Target, an acetyltransferase from Gammaproteobacteria: MQLTDFTEVDYPTLINWIRSEELNYLWGGPLYRYPITCQQIAQHCGKDGIYPYLLTIKGEAAGYAELCRESESQYRVCRVFIADRYKGRGYAKQMLQLLVELAKDKFDAQTLTLAVFEHNVVALNLYRALGFQSMAEERCRLPNNEVWPLLRMEKRL

Starting design, a 63-residue minibinder: MFAELNSAELQRLVEIGSRRYDRAEAAGDRAEMREVRSLFADFGIDFDSNYAAWREQQREARR

All structures and outcomes described here are computed predictions, not experimental measurements.

## E4D/L39F

Predicted binding with E4D/L39F improves on the starting design. In binder helix 2, Leu39 touches only the target's Glu22, while the larger Phe39 also reaches Leu23 and Leu26, plausibly covering more nonpolar surface. In the binder's N-terminal loop, the shorter Asp4 keeps the salt bridge to target Arg76 and the contact with Ala115, but loses Arg152 and Leu150 in this model. The contacts suggest Phe39 as the source of the gain, though neither substitution is tested alone. Both carry forward as the baseline.

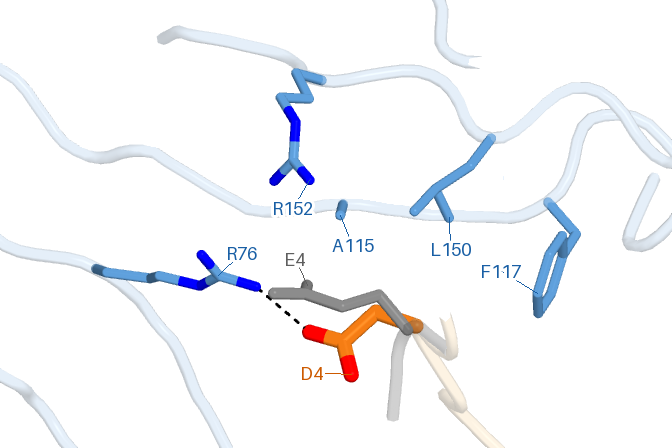
E4D near target Arg76, Ala115 and Arg152, with the old side chain gray, the new one orange and target residues blue. Here and below, any dashes link polar atoms that lie close in one sampled model; the text follows the consensus of the predictions, so the two can differ.

## L10V/Q11Y

Consider L10V/Q11Y, both in binder helix 1. Relative to the baseline, predicted affinity drops sharply. Val10 keeps the leucine's contacts with target Phe117 and Leu142 and adds Cys140. Tyr11 lies against target Leu142 and Pro143 but gives up the glutamine's hydrogen bond to the Arg141 backbone. That missing bond, or valine's poorer fit to a helix, may outweigh the added packing.

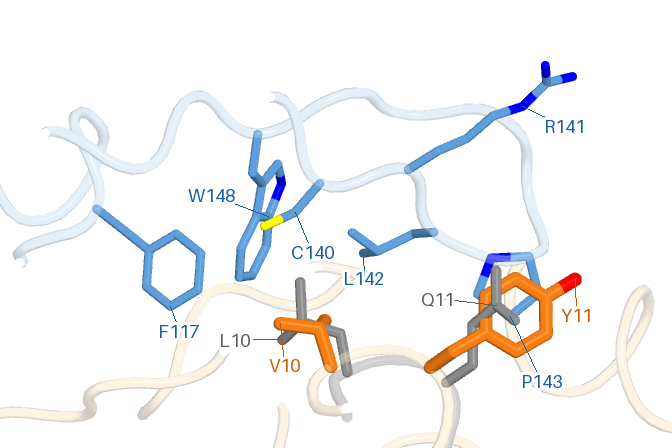
L10V/Q11Y beside target Phe117, Cys140, Arg141, Leu142 and Pro143.

## S7V/S49K

Computationally, the binder carrying S7V/S49K binds far less favorably than the baseline. Ser7, in binder helix 1, hydrogen-bonds to the backbone of target Arg141. Val7 rests against target Glu138, Arg139, Cys140 and Leu150, but has no hydroxyl to make that bond. In helix 3, Ser49 hydrogen-bonds to target Asn144, which Lys49 only grazes. Nonpolar contact seems a poor substitute for these polar links.

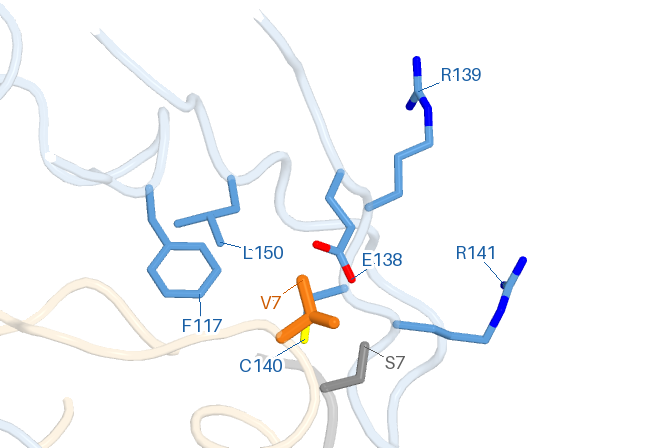
S7V beside the target strand from Glu138 to Arg141.

## E9Q/I45M

Variant E9Q/I45M, modelled against the target, shows a gain in affinity. Gln9, in binder helix 1, stays on target Tyr25 and loses the glutamate's contact with Pro30. Met45, in the loop after helix 2, meets target Leu142 and Trp148 just as isoleucine does. Binder Asn50 picks up Leu142 while Leu10 loses it.

These shifts do not readily explain the gain. Removing a charge near target Glu21 and Glu22 may help, as may methionine's flexibility. Both substitutions join E4D/L39F in the baseline.

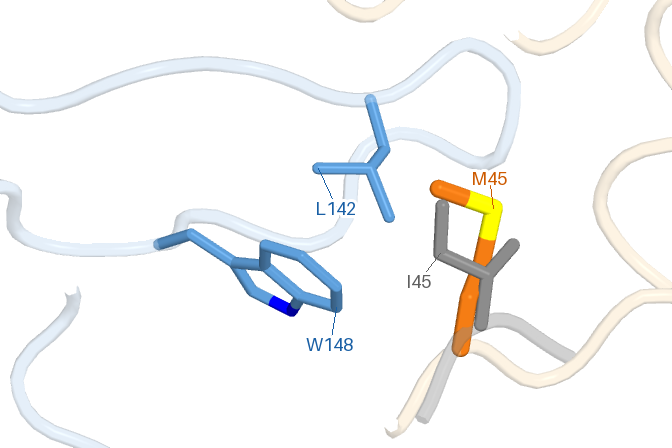
I45M against target Leu142 and Trp148.

## Y51L/Q57M

With Y51L/Q57M, predicted binding holds about level with the baseline. Both positions are in binder helix 3. Neither tyrosine nor leucine at 51 makes lasting contact with the target, and Met57 only brushes target Pro143, as Gln57 does. They appear too peripheral to matter much, and neither substitution is kept.

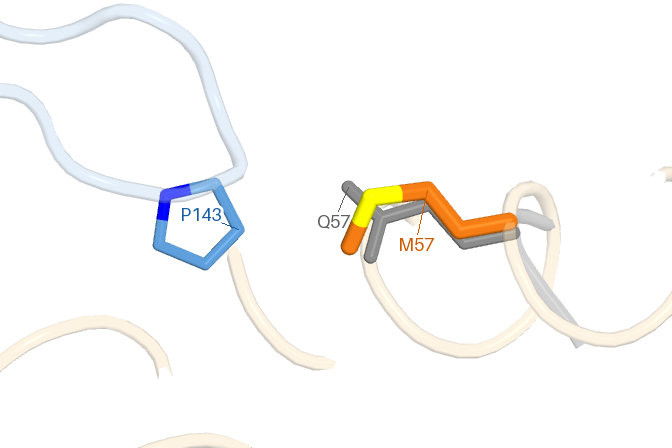
Q57M near target Pro143.

## S7W/R12V

The S7W/R12V variant's predicted affinity sinks far below the baseline. Binder Trp7 touches target Cys140 and makes a backbone hydrogen bond with Glu138, but the serine's bond to Arg141 is gone. Val12, also in helix 1, remains on target Tyr25 as arginine does. As with Val7, the missing Arg141 bond is a likely cost, although Val12 may contribute.

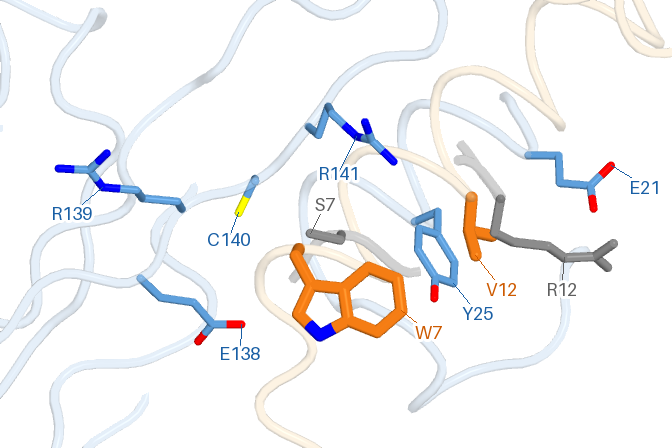
S7W/R12V with target Tyr25 and Glu138 through Arg141.

## L10R/F39Y

Predicted binding with L10R/F39Y worsens greatly, and the binder cannot be placed reliably, so its new contacts are unknown. In the baseline, binder Leu10 sits against target Phe117 and Trp148, and Phe39 against Glu22, Leu23 and Leu26. Burying arginine's charge at the aromatic patch is probably costly, and tyrosine's hydroxyl may be unwelcome beside the leucines.

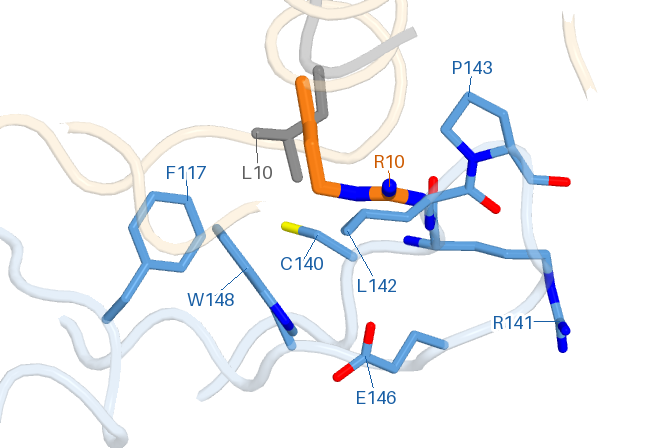
L10R laid onto the baseline pose, near target Phe117, Leu142 and Trp148.

## L13M/A53L

Consider L13M/A53L. Predicted affinity falls well below the baseline, and no trustworthy complex emerges. Leu13, in binder helix 1, normally nestles against target Glu22, Tyr25 and Leu26, while Ala53 in helix 3 meets Pro143 and Asn144. Methionine may fill the first site less snugly, or leucine may crowd the second.

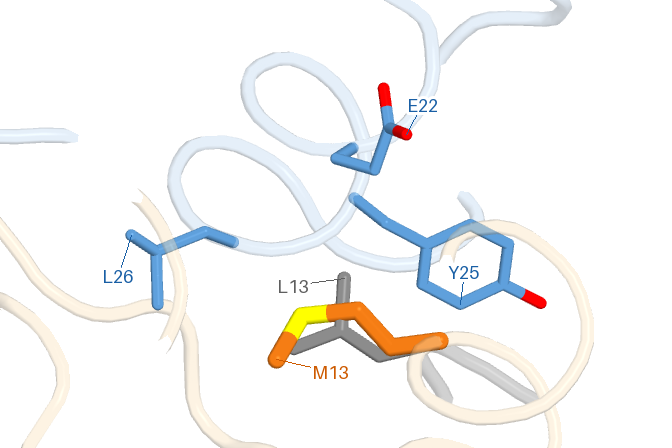
L13M beside target Glu22, Tyr25 and Leu26.

## F2V/D4P

Computationally, F2V/D4P compares very unfavorably with the baseline, where binder Phe2 reaches target Val80 and Ala92 and Asp4 forms salt bridges with both Arg76 and Arg152. Val2 settles on target Leu26 and Phe117 instead, and binder Phe43 loses Phe117. Pro4 touches target Ala115 and Leu150 but cannot pair with the arginines. The loop appears to depend on its acid, its aromatic anchor or both.

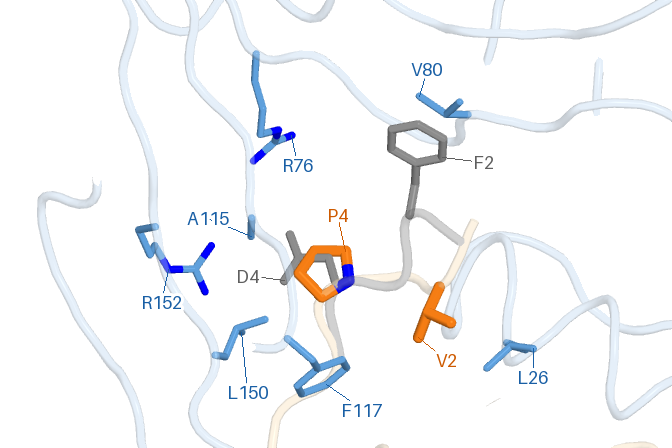
F2V/D4P among target Leu26, Arg76, Val80, Phe117 and Arg152.

## L5I/I16A

Variant L5I/I16A shows a large loss in predicted affinity, with its position on the target left uncertain. In the baseline, Leu5 in the binder's N-terminal loop touches target Leu26, and Ile16 in helix 1 spans Glu21, Glu22 and Tyr25. Alanine is probably too small to cover that helical surface, and isoleucine's branching may alter the loop.

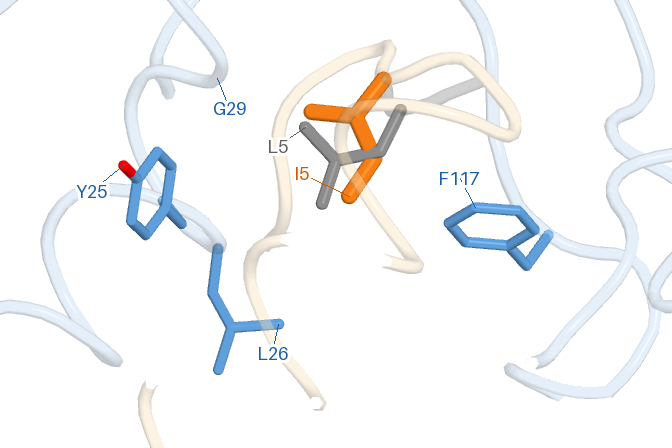
L5I near target Tyr25, Leu26 and Phe117.

## V14R/I16Y

With V14R/I16Y, predicted binding deteriorates markedly, and no dependable pose is found. Binder Val14 ordinarily rests on target Pro143, while Ile16 faces Glu21, Glu22 and Tyr25. Both replacements are larger and more polar, and may keep helix 1 from seating. Alongside I16A, this hints that position 16 prefers a medium aliphatic side chain.

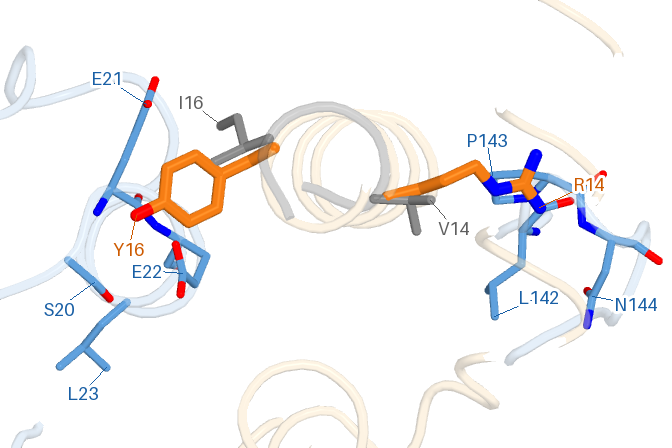
V14R/I16Y laid onto the baseline pose, near target Glu21, Glu22 and Pro143.

## Q9W/L13W

The Q9W/L13W variant's computed affinity lands far below the baseline. Binder Trp9 extends from target Tyr25 to Leu26 and Phe117 and hydrogen-bonds to the Tyr25 backbone. Trp13 retains Tyr25 and Leu26 and bonds to the Glu22 backbone. However, the binder's N-terminal loop shifts: Phe2 leaves target Val80, Asp4 leaves Ala115, and Leu5 moves from Leu26 toward Phe117, Leu150 and Arg152. The bulky rings seem to win contacts at their neighbors' expense.

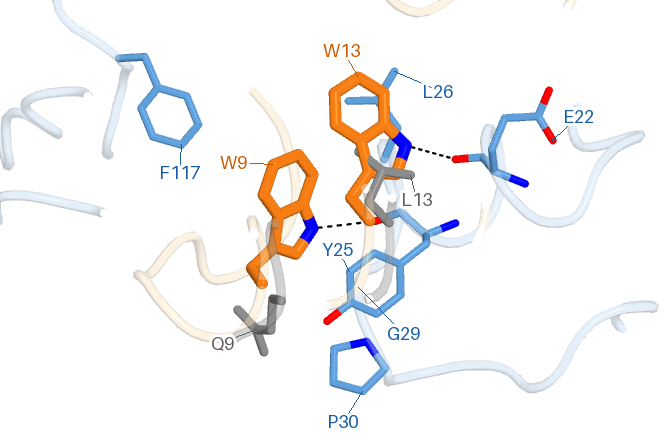
Q9W/L13W against target Glu22, Tyr25, Leu26 and Phe117.

## S7D/Q11H

Predicted binding with S7D/Q11H worsens. Binder Asp7 and His11 both preserve hydrogen bonds to the target's Arg141 backbone. Asp7 adds packing on Cys140 and Arg141, His11 adds Leu142, and binder Arg12 gains a salt bridge to target Glu21. The contacts do not explain the decline. It is milder than in the other mutants at 7 or 11, which is consistent with the Arg141 bonds being useful.

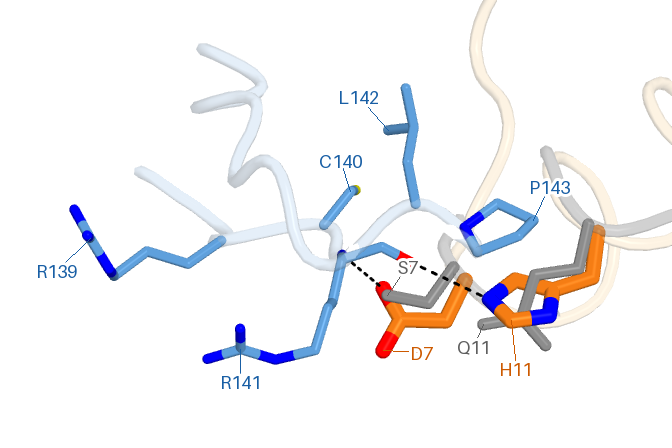
S7D/Q11H along target Cys140, Arg141, Leu142 and Pro143.

## Q9V/F43W

Consider Q9V/F43W. Modelled affinity is much lower than the baseline's, and the binding mode is unresolved. Phe43, in binder helix 2, normally fits among target Leu26, Phe117 and Trp148, where tryptophan may be too large. Replacing Gln9, which lies on target Tyr25, with valine could also weaken helix 1.

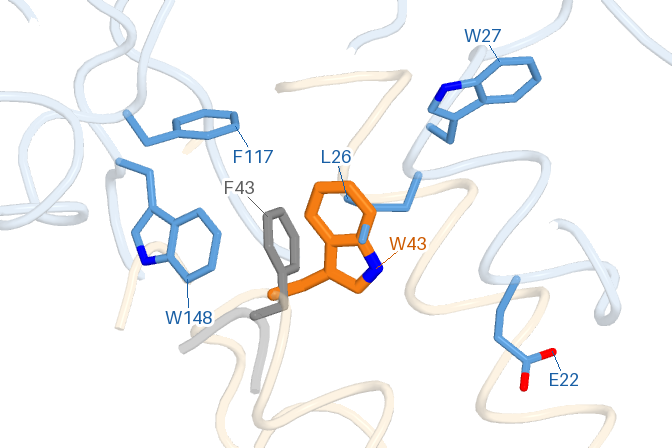
F43W laid onto the baseline pose, among target Leu26, Phe117 and Trp148.

## F2Y/G44F

Computationally, the binder carrying F2Y/G44F binds far worse than the baseline and has no well-defined placement. Tyr2 would bring a hydroxyl to the nonpolar site that Phe2 occupies at target Val80 and Ala92. Binder Gly44 only skims target Trp148, but its flexibility may be needed for the turn after helix 2.

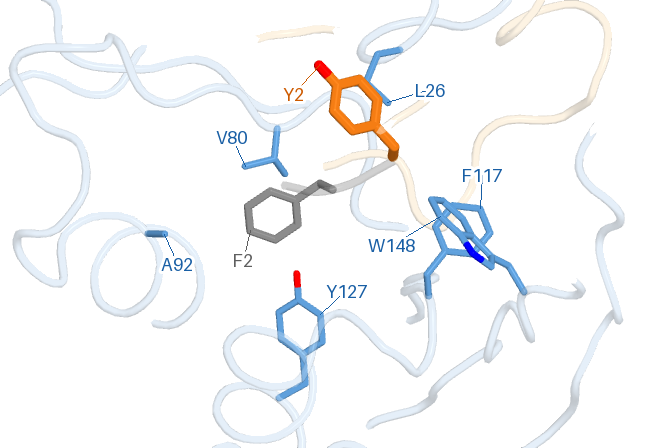
F2Y laid onto the baseline pose, near target Val80, Ala92 and Tyr127.

## F39M/N50S

Variant F39M/N50S shows a large predicted loss in affinity. Binder Met39 touches the same target residues as phenylalanine: Glu22, Leu23 and Leu26. In helix 3, Asn50 lies against target Leu142 and Asn144 and hydrogen-bonds to the Asn144 backbone, whereas Ser50 hardly reaches either. Binder Gln11 also loses its bond to target Arg141, and Ala53 leaves Pro143. A looser hold on this target loop is the likelier cause, though the missing ring at 39 may matter too.

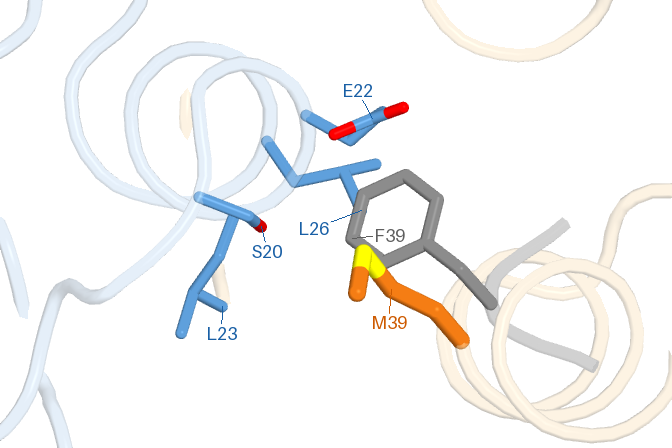
F39M against target Glu22, Leu23 and Leu26.

## What the target favors

The best design carries E4D/E9Q/L39F/I45M and is predicted to bind far better than the start, with a confidently modelled interface.

Its sequence: MFADLNSAQLQRLVEIGSRRYDRAEAAGDRAEMREVRSFFADFGMDFDSNYAAWREQQREARR

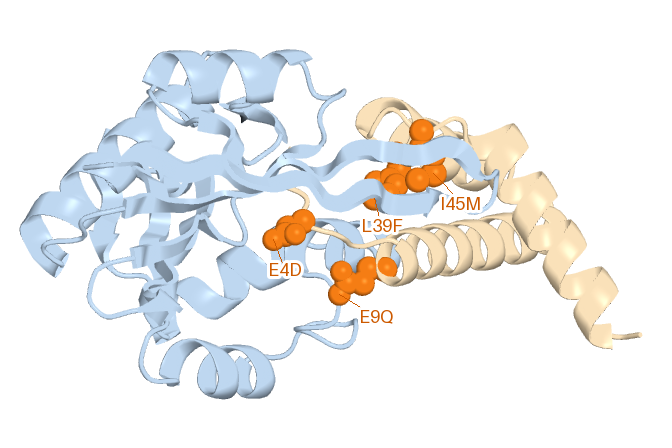
The final complex, with the target pale blue, the binder pale orange and side chains that differ from the start as orange spheres.

Because every mutant pairs substitutions, preferences at single positions are inferences. The predictions favor closely fitted nonpolar side chains on the binder: Leu10, Phe43 and Met45 over the target's Phe117, Leu142 and Trp148 patch, and Leu5, Leu13, Ile16 and Phe39 along the target helix from Glu21 to Leu26. Neutral Gln9 suits target Tyr25, Phe2 suits Val80 and Ala92, and compact Val14 and Ala53 suit Pro143.

They also favor specific polar partners. An acid at binder position 4 meets target Arg76 and Arg152, and binder Arg20 pairs with target Glu22. Binder Ser7 and Gln11 hydrogen-bond to the target's Arg141 backbone, and Ser49 and Asn50 to Asn144. Binder positions 51 and 57 appear tolerant.

The predictions argue against trading those polar links for packing, adding charges or hydroxyls at nonpolar sites, shrinking the anchoring side chains, and crowding helices 1 and 2 with tryptophan.